# Tuning a minibinder against a Bacillales sporulation protein

The target is a sporulation protein from Bacillales, or possibly one domain of it. Its binding site combines a cluster of negatively charged glutamates with a hydrophobic patch that runs out to the end of the chain.

Target sequence: MDRTLGYLREILSNYTDQYPAAQKIYLKIKDGQLRSEEELINELTGKEASFLNHILPQEIKHAKEASDTERVTQLSEVYELILM

Starting binder, a helical miniprotein of 70 residues: SRLEELVAIARERIEKYEAKIAVYEDLAGRVSGGEAAELRYQIERLRMRIGIHEKHIVFWNAEIEEERNQ

The predicted pose of the binder on its target:
């Protein structure tokens, strides 16, 4: 599994009980044959992209506060690809 | 404008990805087997990023045109 997809799966796991969009994205990562974040982004619905756009700023902030620079880099690249 | 800035940023990223694709295409021609296949997948990833930004540019240019017609 691509490292970026691993970070996404981890953060999404905290939202799957409350948000159907999170569950759907989580399952695409877990059950799909996705090799990269680009493949995931091309499979996202508008609602799923909107959900990620909503949660990623706070998850990036949390990674910065934890000094996890690789996580910051990888989540930020996803955010730039989905920002509209 | 903000939309024009976003289009300019996306165009700059596309140019950088196209340059990287050219480098990877050359490298892929110099190796074989799994290494070449991996480089070609990285090229495919860069092409997907270009497509994503092209869609954003189309969307933002339509919004710019709408603003000009008001």

On the target, E37, E38, E39, E77 and E80 supply the charge, while I41, L81, L83 and M84 supply the hydrophobic surface. A loop carrying R35 and S36 borders the site. The binder lays its second helix across this surface, and its first helix reaches target E80.

The structures and binding outcomes here all come from a computer model, and none has been measured. Each variant is made from the baseline, the best design so far, and is compared with it.

1. R45->D is strongly disfavored by the calculation. In the baseline, this arginine on the second helix rests against target S36 and E38 and forms salt bridges with E37 and E38. With aspartate there, the model finds no reliable placement for the binder. The likely reason is that a long, positive side chain has become a short, negative one, facing glutamates that now repel it.

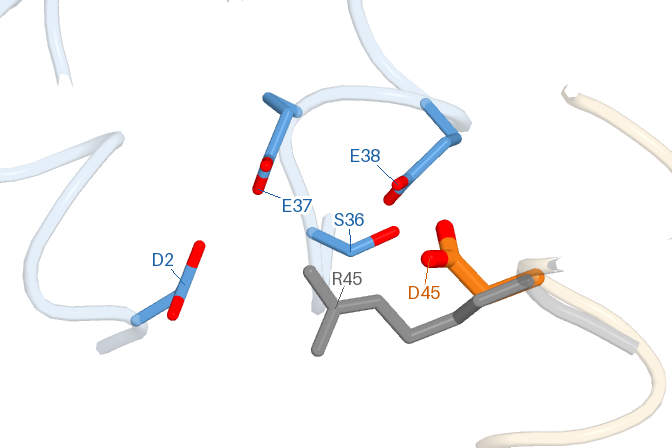
R45->D laid onto the baseline pose near target S36, E37 and E38, with the old side chain in gray, the new one in orange and target residues in blue. These views use one predicted model apiece and draw its polar contacts as dashes; a bond that most other predictions lack is treated as absent in the text.

2. With M48->N + H53->I + W60->L, predicted binding is much weaker. All three sit on the second helix: M48 lies against target E38 and E39, H53 against target L81, and W60 just brushes target L83. The variant has no dependable docked structure. Reshaping so much of the helix face may spoil its fit, but the blame cannot be assigned to any one mutation.

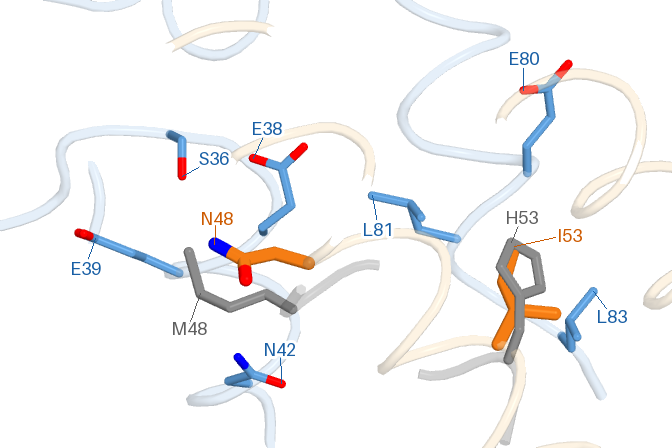
M48->N and H53->I, with target residues including E38, E39, L81 and L83.

3. R13->E + E44->D + F59->V makes the design far less likely to bind, by the model. In the baseline, R13 on the first helix forms a salt bridge with target E80. On the second helix, E44 grazes target R35 and F59 leans on target M84. No convincing complex emerges after the change. Placing a glutamate opposite E80 is a plausible cause, although the two shortened side chains could also contribute.

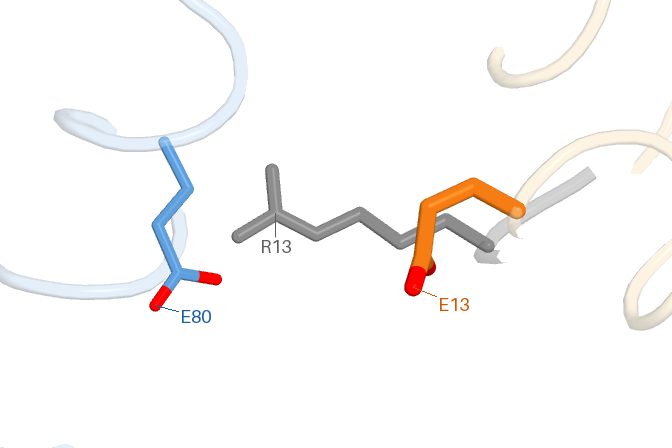
R13->E beside target E80.

4. R13->K leaves predicted binding about the same, and the baseline stays. Lysine keeps the salt bridge with target E80, though it does not nestle against that residue as arginine does. Either positive side chain seems to serve here, and the lost packing appears to matter little.

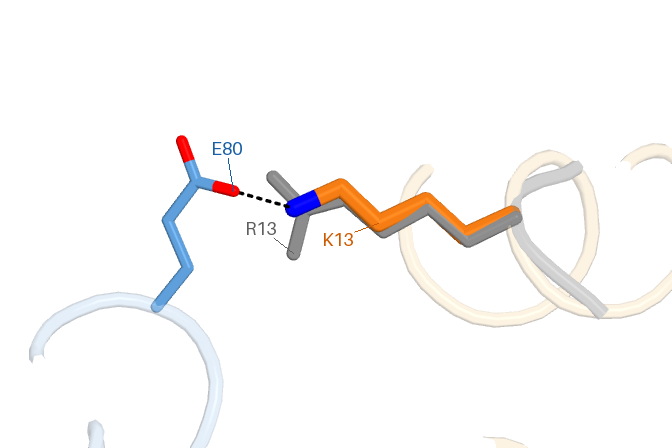
R13->K beside target E80.

5. R45->A is computed to be highly unfavorable. Alanine cannot make the arginine's salt bridges with target E37 and E38, and the binder's position becomes uncertain. Unlike aspartate in variant 1, alanine brings no repelling charge, which suggests that simply losing the arginine is enough to do the damage.

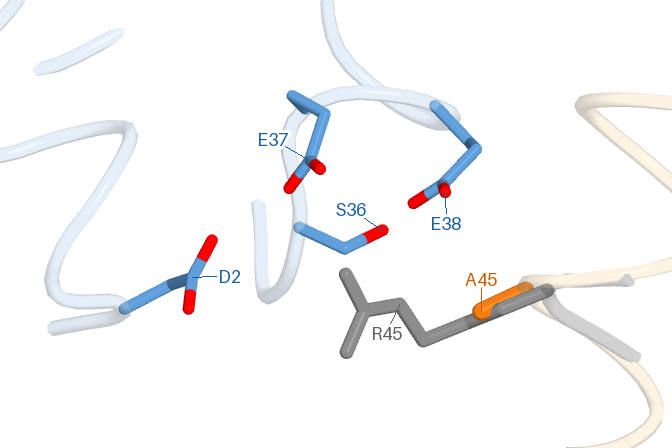
R45->A laid onto the baseline pose, near target S36, E37 and E38.

6. The calculation heavily disfavors R49->Y. One helical turn along from R45, binder R49 forms salt bridges with target E37, E38 and E77, and also lies against E38 and L81. It thus ties together two separate stretches of the target chain. Tyrosine is large, but its rigid, neutral ring probably cannot stand in for a flexible, positive side chain among these acids, and the model settles on no clear binding mode.

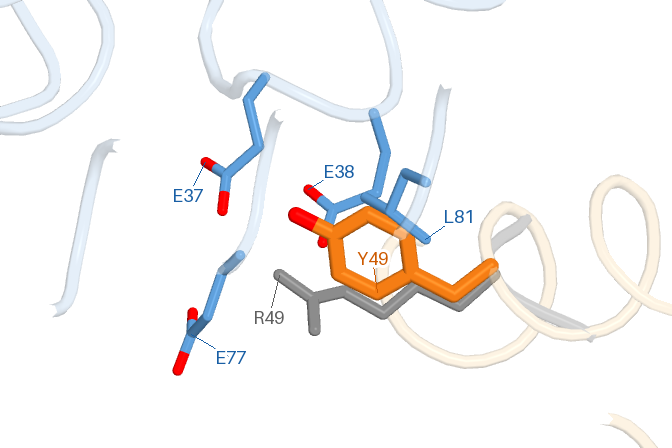
R49->Y laid onto the baseline pose, among target E37, E38, E77 and L81.

7. I9->T is favored by the calculation and becomes the new baseline. This first-helix position trades a hydrophobic side chain for a smaller, more polar one. Neither residue makes a lasting contact with the target in this comparison, so the contacts do not explain the gain.

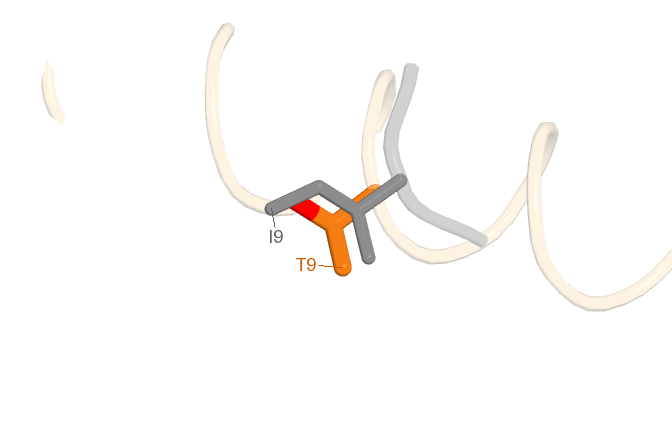
I9->T, with no target residue close enough to be drawn.

8. Predicted binding is far weaker with R49->Q. Glutamine is flexible and can donate hydrogen bonds, but it is shorter than arginine and has no charge to pair with target E37, E38 and E77. The complex can no longer be modelled with confidence. Two quite different neutral residues have now fared badly here, pointing to a need for arginine's charge, its reach, or both.

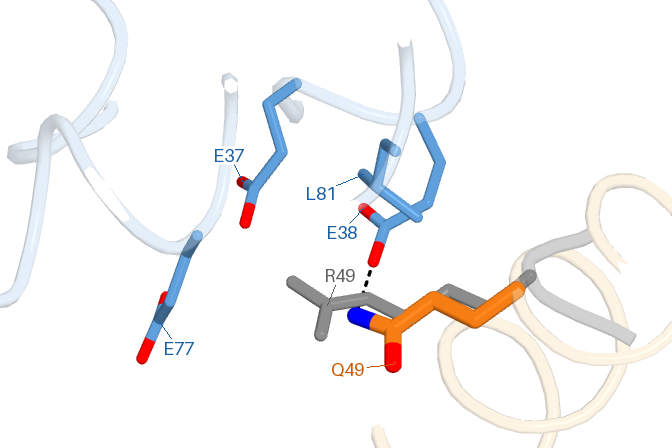
R49->Q among target E37, E38, E77 and L81.

9. Y41->Q + M48->Q + I52->T is much less likely to bind, by the model. In the baseline, binder Y41 touches target R35 and E39 and hydrogen bonds to S36 and E39. Farther along the second helix, M48 covers target E38 and E39, and I52 meets target I41 and L81. The variant yields no trustworthy pose. All three replacements are more polar, so lost hydrophobic packing is a reasonable guess, though their effects cannot be separated.

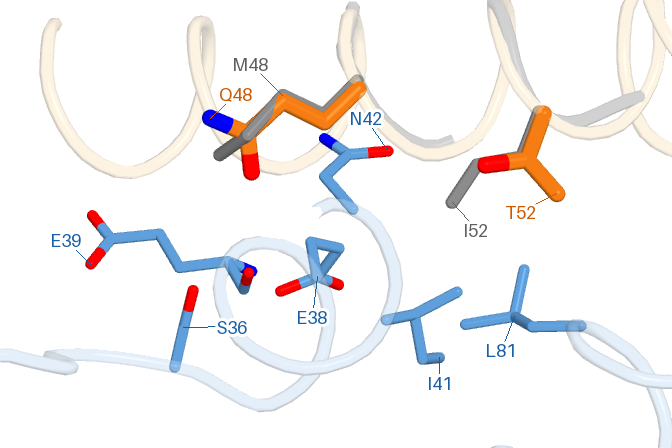
I52->T and M48->Q laid onto the baseline pose, near target E38, E39, I41 and L81.

10. E44->Q is computed to be unfavorable, though less severely than the earlier losses. Binder E44 makes only glancing contact with target R35 at the edge of the site, and glutamine makes no consistent contact. Removing the negative charge may give up a weak attraction to that arginine, but so faint a contact is thin evidence.

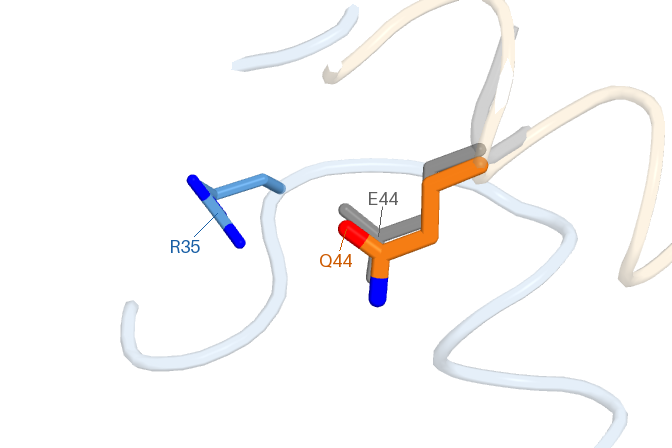
E44->Q near target R35.

11. R13->K, now on the baseline carrying T9, is again neither favored nor disfavored, and is not kept. This time lysine both lies against target E80 and forms the salt bridge. The result matches variant 4, supporting the idea that lysine and arginine are close to interchangeable at this position.

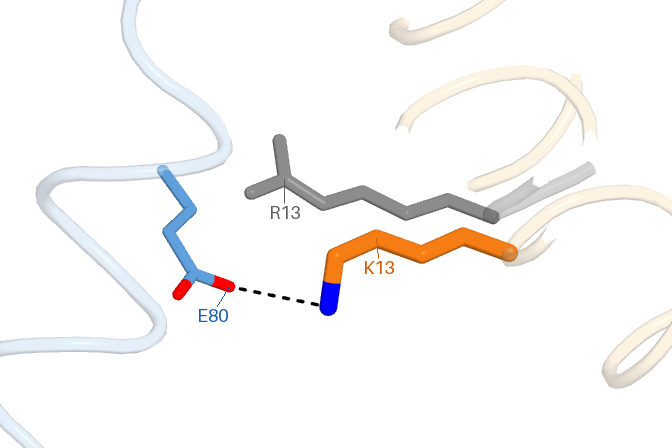
R13->K shown with target E80.

12. R49->Y, repeated on the T9 baseline, makes predicted binding much weaker once more. The arginine that pairs with target E37, E38 and E77 is gone, and the model cannot place the binder reliably. Whatever T9 contributes, it evidently does not make up for that loss.

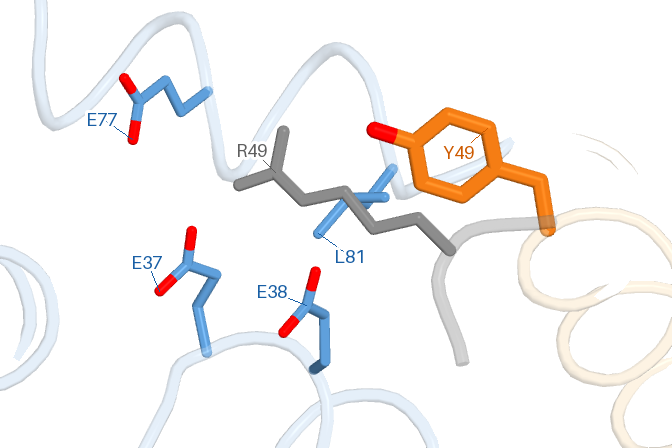
R49->Y shown with target E37, E38, E77 and L81.

13. F59->E is strongly disfavored by the calculation. The phenylalanine ring rests on target M84, whereas glutamate finds no steady partner. Toward the other end of the helix, binder Y41 also loses its hydrogen bonds to target S36 and E39. The cost may come from giving up a hydrophobic contact, from bringing negative charge toward an already acidic site, or from both.

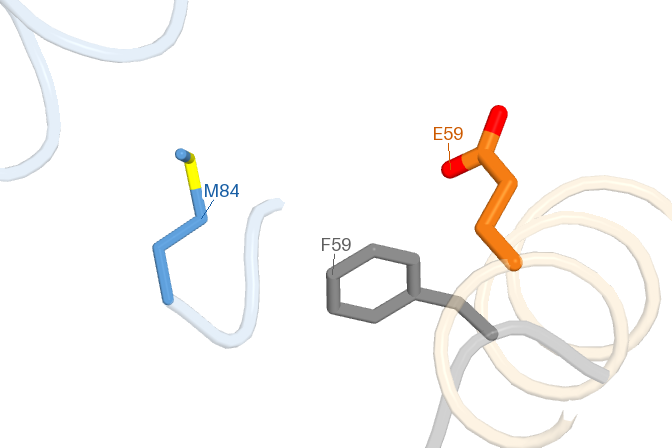
F59->E near target M84.

14. By the model, Y41->K + E44->D + I52->T is far less likely to bind. The mutations remove the tyrosine that hydrogen bonds to target S36 and E39, shorten the acid near target R35, and put a polar group where isoleucine meets target I41 and L81. No well-defined complex results. I52->T also appears in variant 9, which makes it a suspect, but neither variant tests it alone.

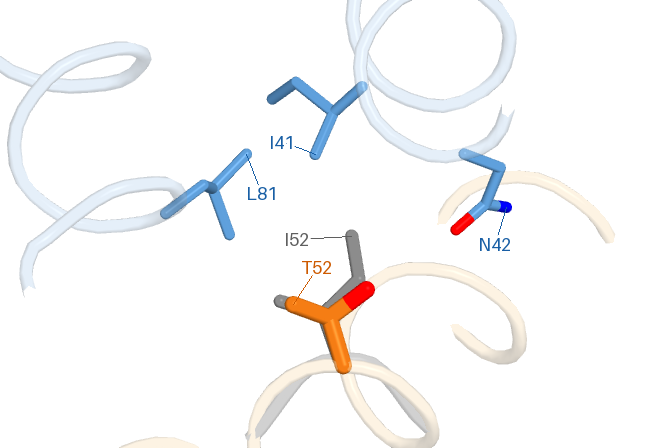
I52->T laid onto the baseline pose, near target I41, N42 and L81.

15. With R13->Y + E44->V + F59->N, predicted binding is stronger, and all three mutations join the baseline. Y13 gives up the salt bridge but lies against target E80 and L83. V44 and N59 make no persistent contact, so their predecessors' contacts with target R35 and M84 disappear. Elsewhere on the binder, R2 gains a hydrogen bond to the backbone of target M84, and L6 settles against target L83 and M84. Meanwhile, binder Y41 loses its hydrogen bonds to target S36 and E39, and binder H56 leaves M84. The first helix seems to take over the grip on the target's tail, which might explain why losing F59 and the Y41 bonds is tolerable here, unlike in variant 13. No single mutation can be given the credit.

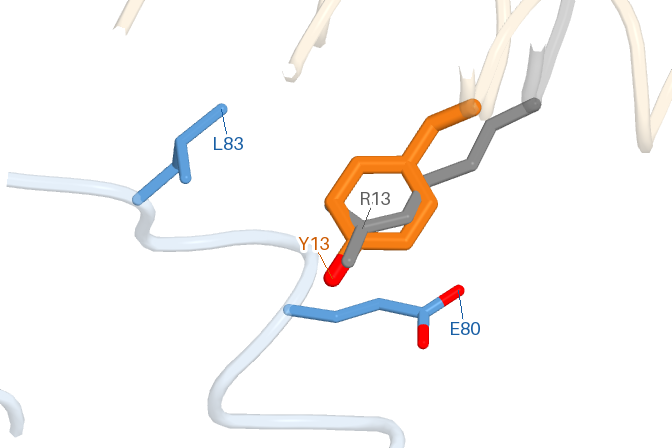
R13->Y beside target E80 and L83.

16. G51->Q is about as likely to bind as the baseline, by the model, and is not carried forward. Neither glycine nor glutamine engages the target steadily from this spot on the second helix, so there appears to be room for a larger side chain. Binder Y41 loses its contact with target R35, at no evident cost.

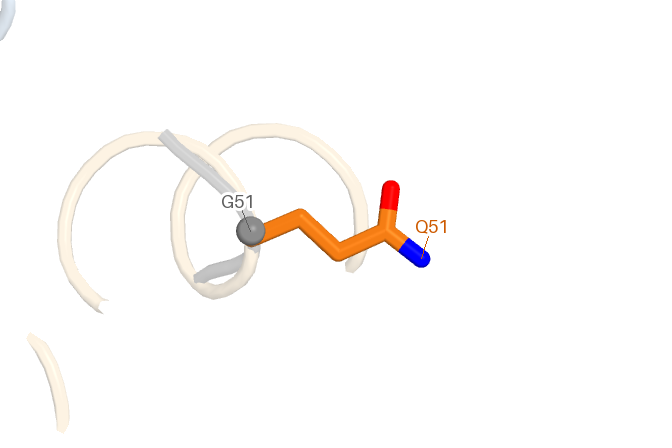
G51->Q, with no target residue near enough to be shown.

17. Y17->I is computed to be very unfavorable. In the baseline, this first-helix tyrosine hydrogen bonds to target E80. Isoleucine has neither the hydroxyl group nor the length to do the same, and the model loses confidence in how the binder docks. The hydrogen bond may be an important anchor, although the aromatic ring could also help hold the binder's helices in place.

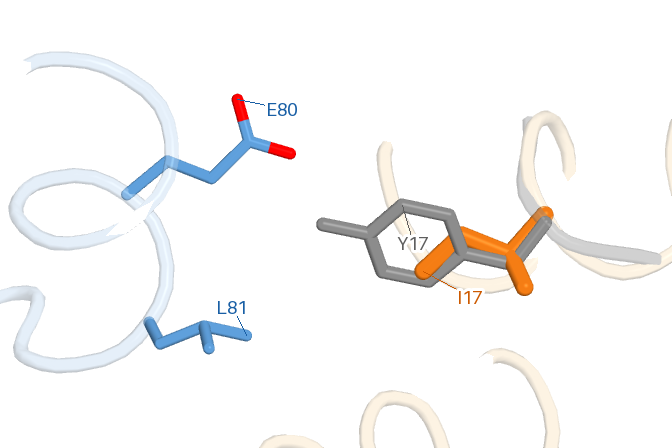
Y17->I laid onto the baseline pose, near target E80 and L81.

18. R45->V gives much weaker predicted binding. Valine only skims target E38, with none of the arginine's salt bridges to E37 and E38 or its contact with S36. The effects spread: binder Y41 comes away from target R35, and binder H53 loses a hydrogen bond to the backbone of target E80. Acidic, small and branched hydrophobic replacements have all done poorly here, suggesting that the position needs a long, positive side chain.

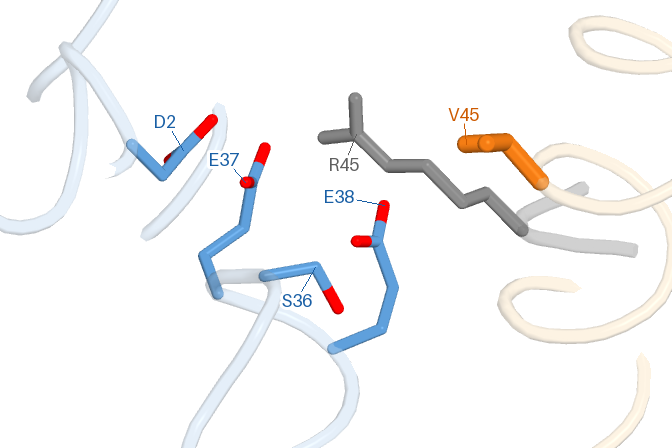
R45->V near target S36, E37 and E38.

19. The calculation favors W60->F, and it is kept. Tryptophan and phenylalanine both sit against target L83 from this position late in the second helix, while binder Y13 loses its own contact with L83. The smaller ring may fit the leucine more comfortably, but no new contact appears to account for the improvement.

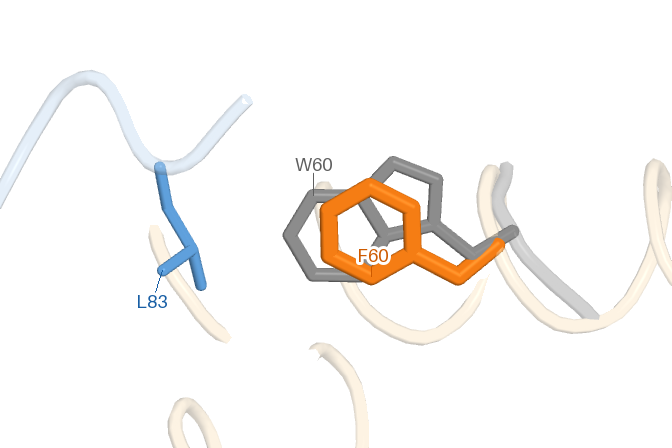
W60->F beside target L83.

The best design overall is variant 19, which carries I9->T + R13->Y + E44->V + F59->N + W60->F. Its predicted binding is far stronger than that of the starting design, and the model is confident in its interface.

Final sequence: SRLEELVATAREYIEKYEAKIAVYEDLAGRVSGGEAAELRYQIVRLRMRIGIHEKHIVNFNAEIEEERNQ

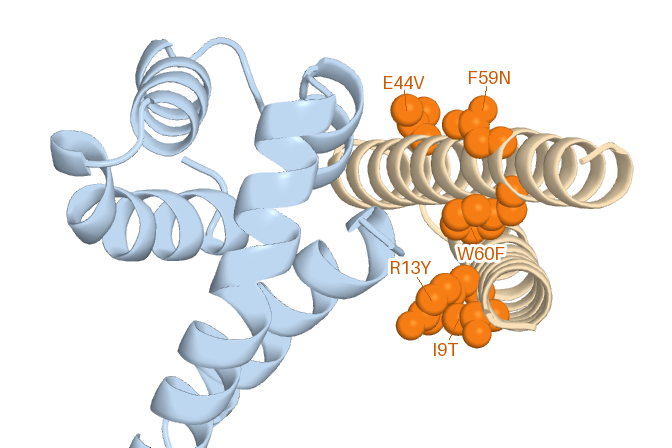
The whole final complex, with the target in pale blue, the binder in pale orange and the side chains that differ from the start as orange spheres.

So what does this target want from a binder? Most clearly, the predictions favor arginines at binder positions 45 and 49. In the final design both pair with target E37 and E38, and R49 also reaches E77 and E80. Beside them, binder M48 and I52 provide nonpolar packing, the first against target E38 and E39 and the second against E38, I41 and L81. Binder H53 and H56 hydrogen bond to the target backbone from E80 to I82. The case for these four residues is softer, since none is mutated alone.

Around target E80, the predictions favor a hydrogen-bonding tyrosine at binder position 17, accompanied by a salt bridge from K16. Position 13 is more forgiving, accepting arginine, lysine or, alongside other mutations, tyrosine. At the target's tail, the favored design surrounds L83 with binder L6, T9, F60 and the two histidines, while binder R2 holds the backbone of target M84. Phenylalanine is preferred to tryptophan at position 60.

The predictions argue against neutral or acidic replacements for R45 and R49, against isoleucine at position 17, and against glutamate at 59. Combinations that make positions 48 or 52 polar, or position 13 acidic, are also disfavored. Positions 44 and 59 call for care: each gives weaker predicted binding in its one solo test, yet both carry other replacements in the best design.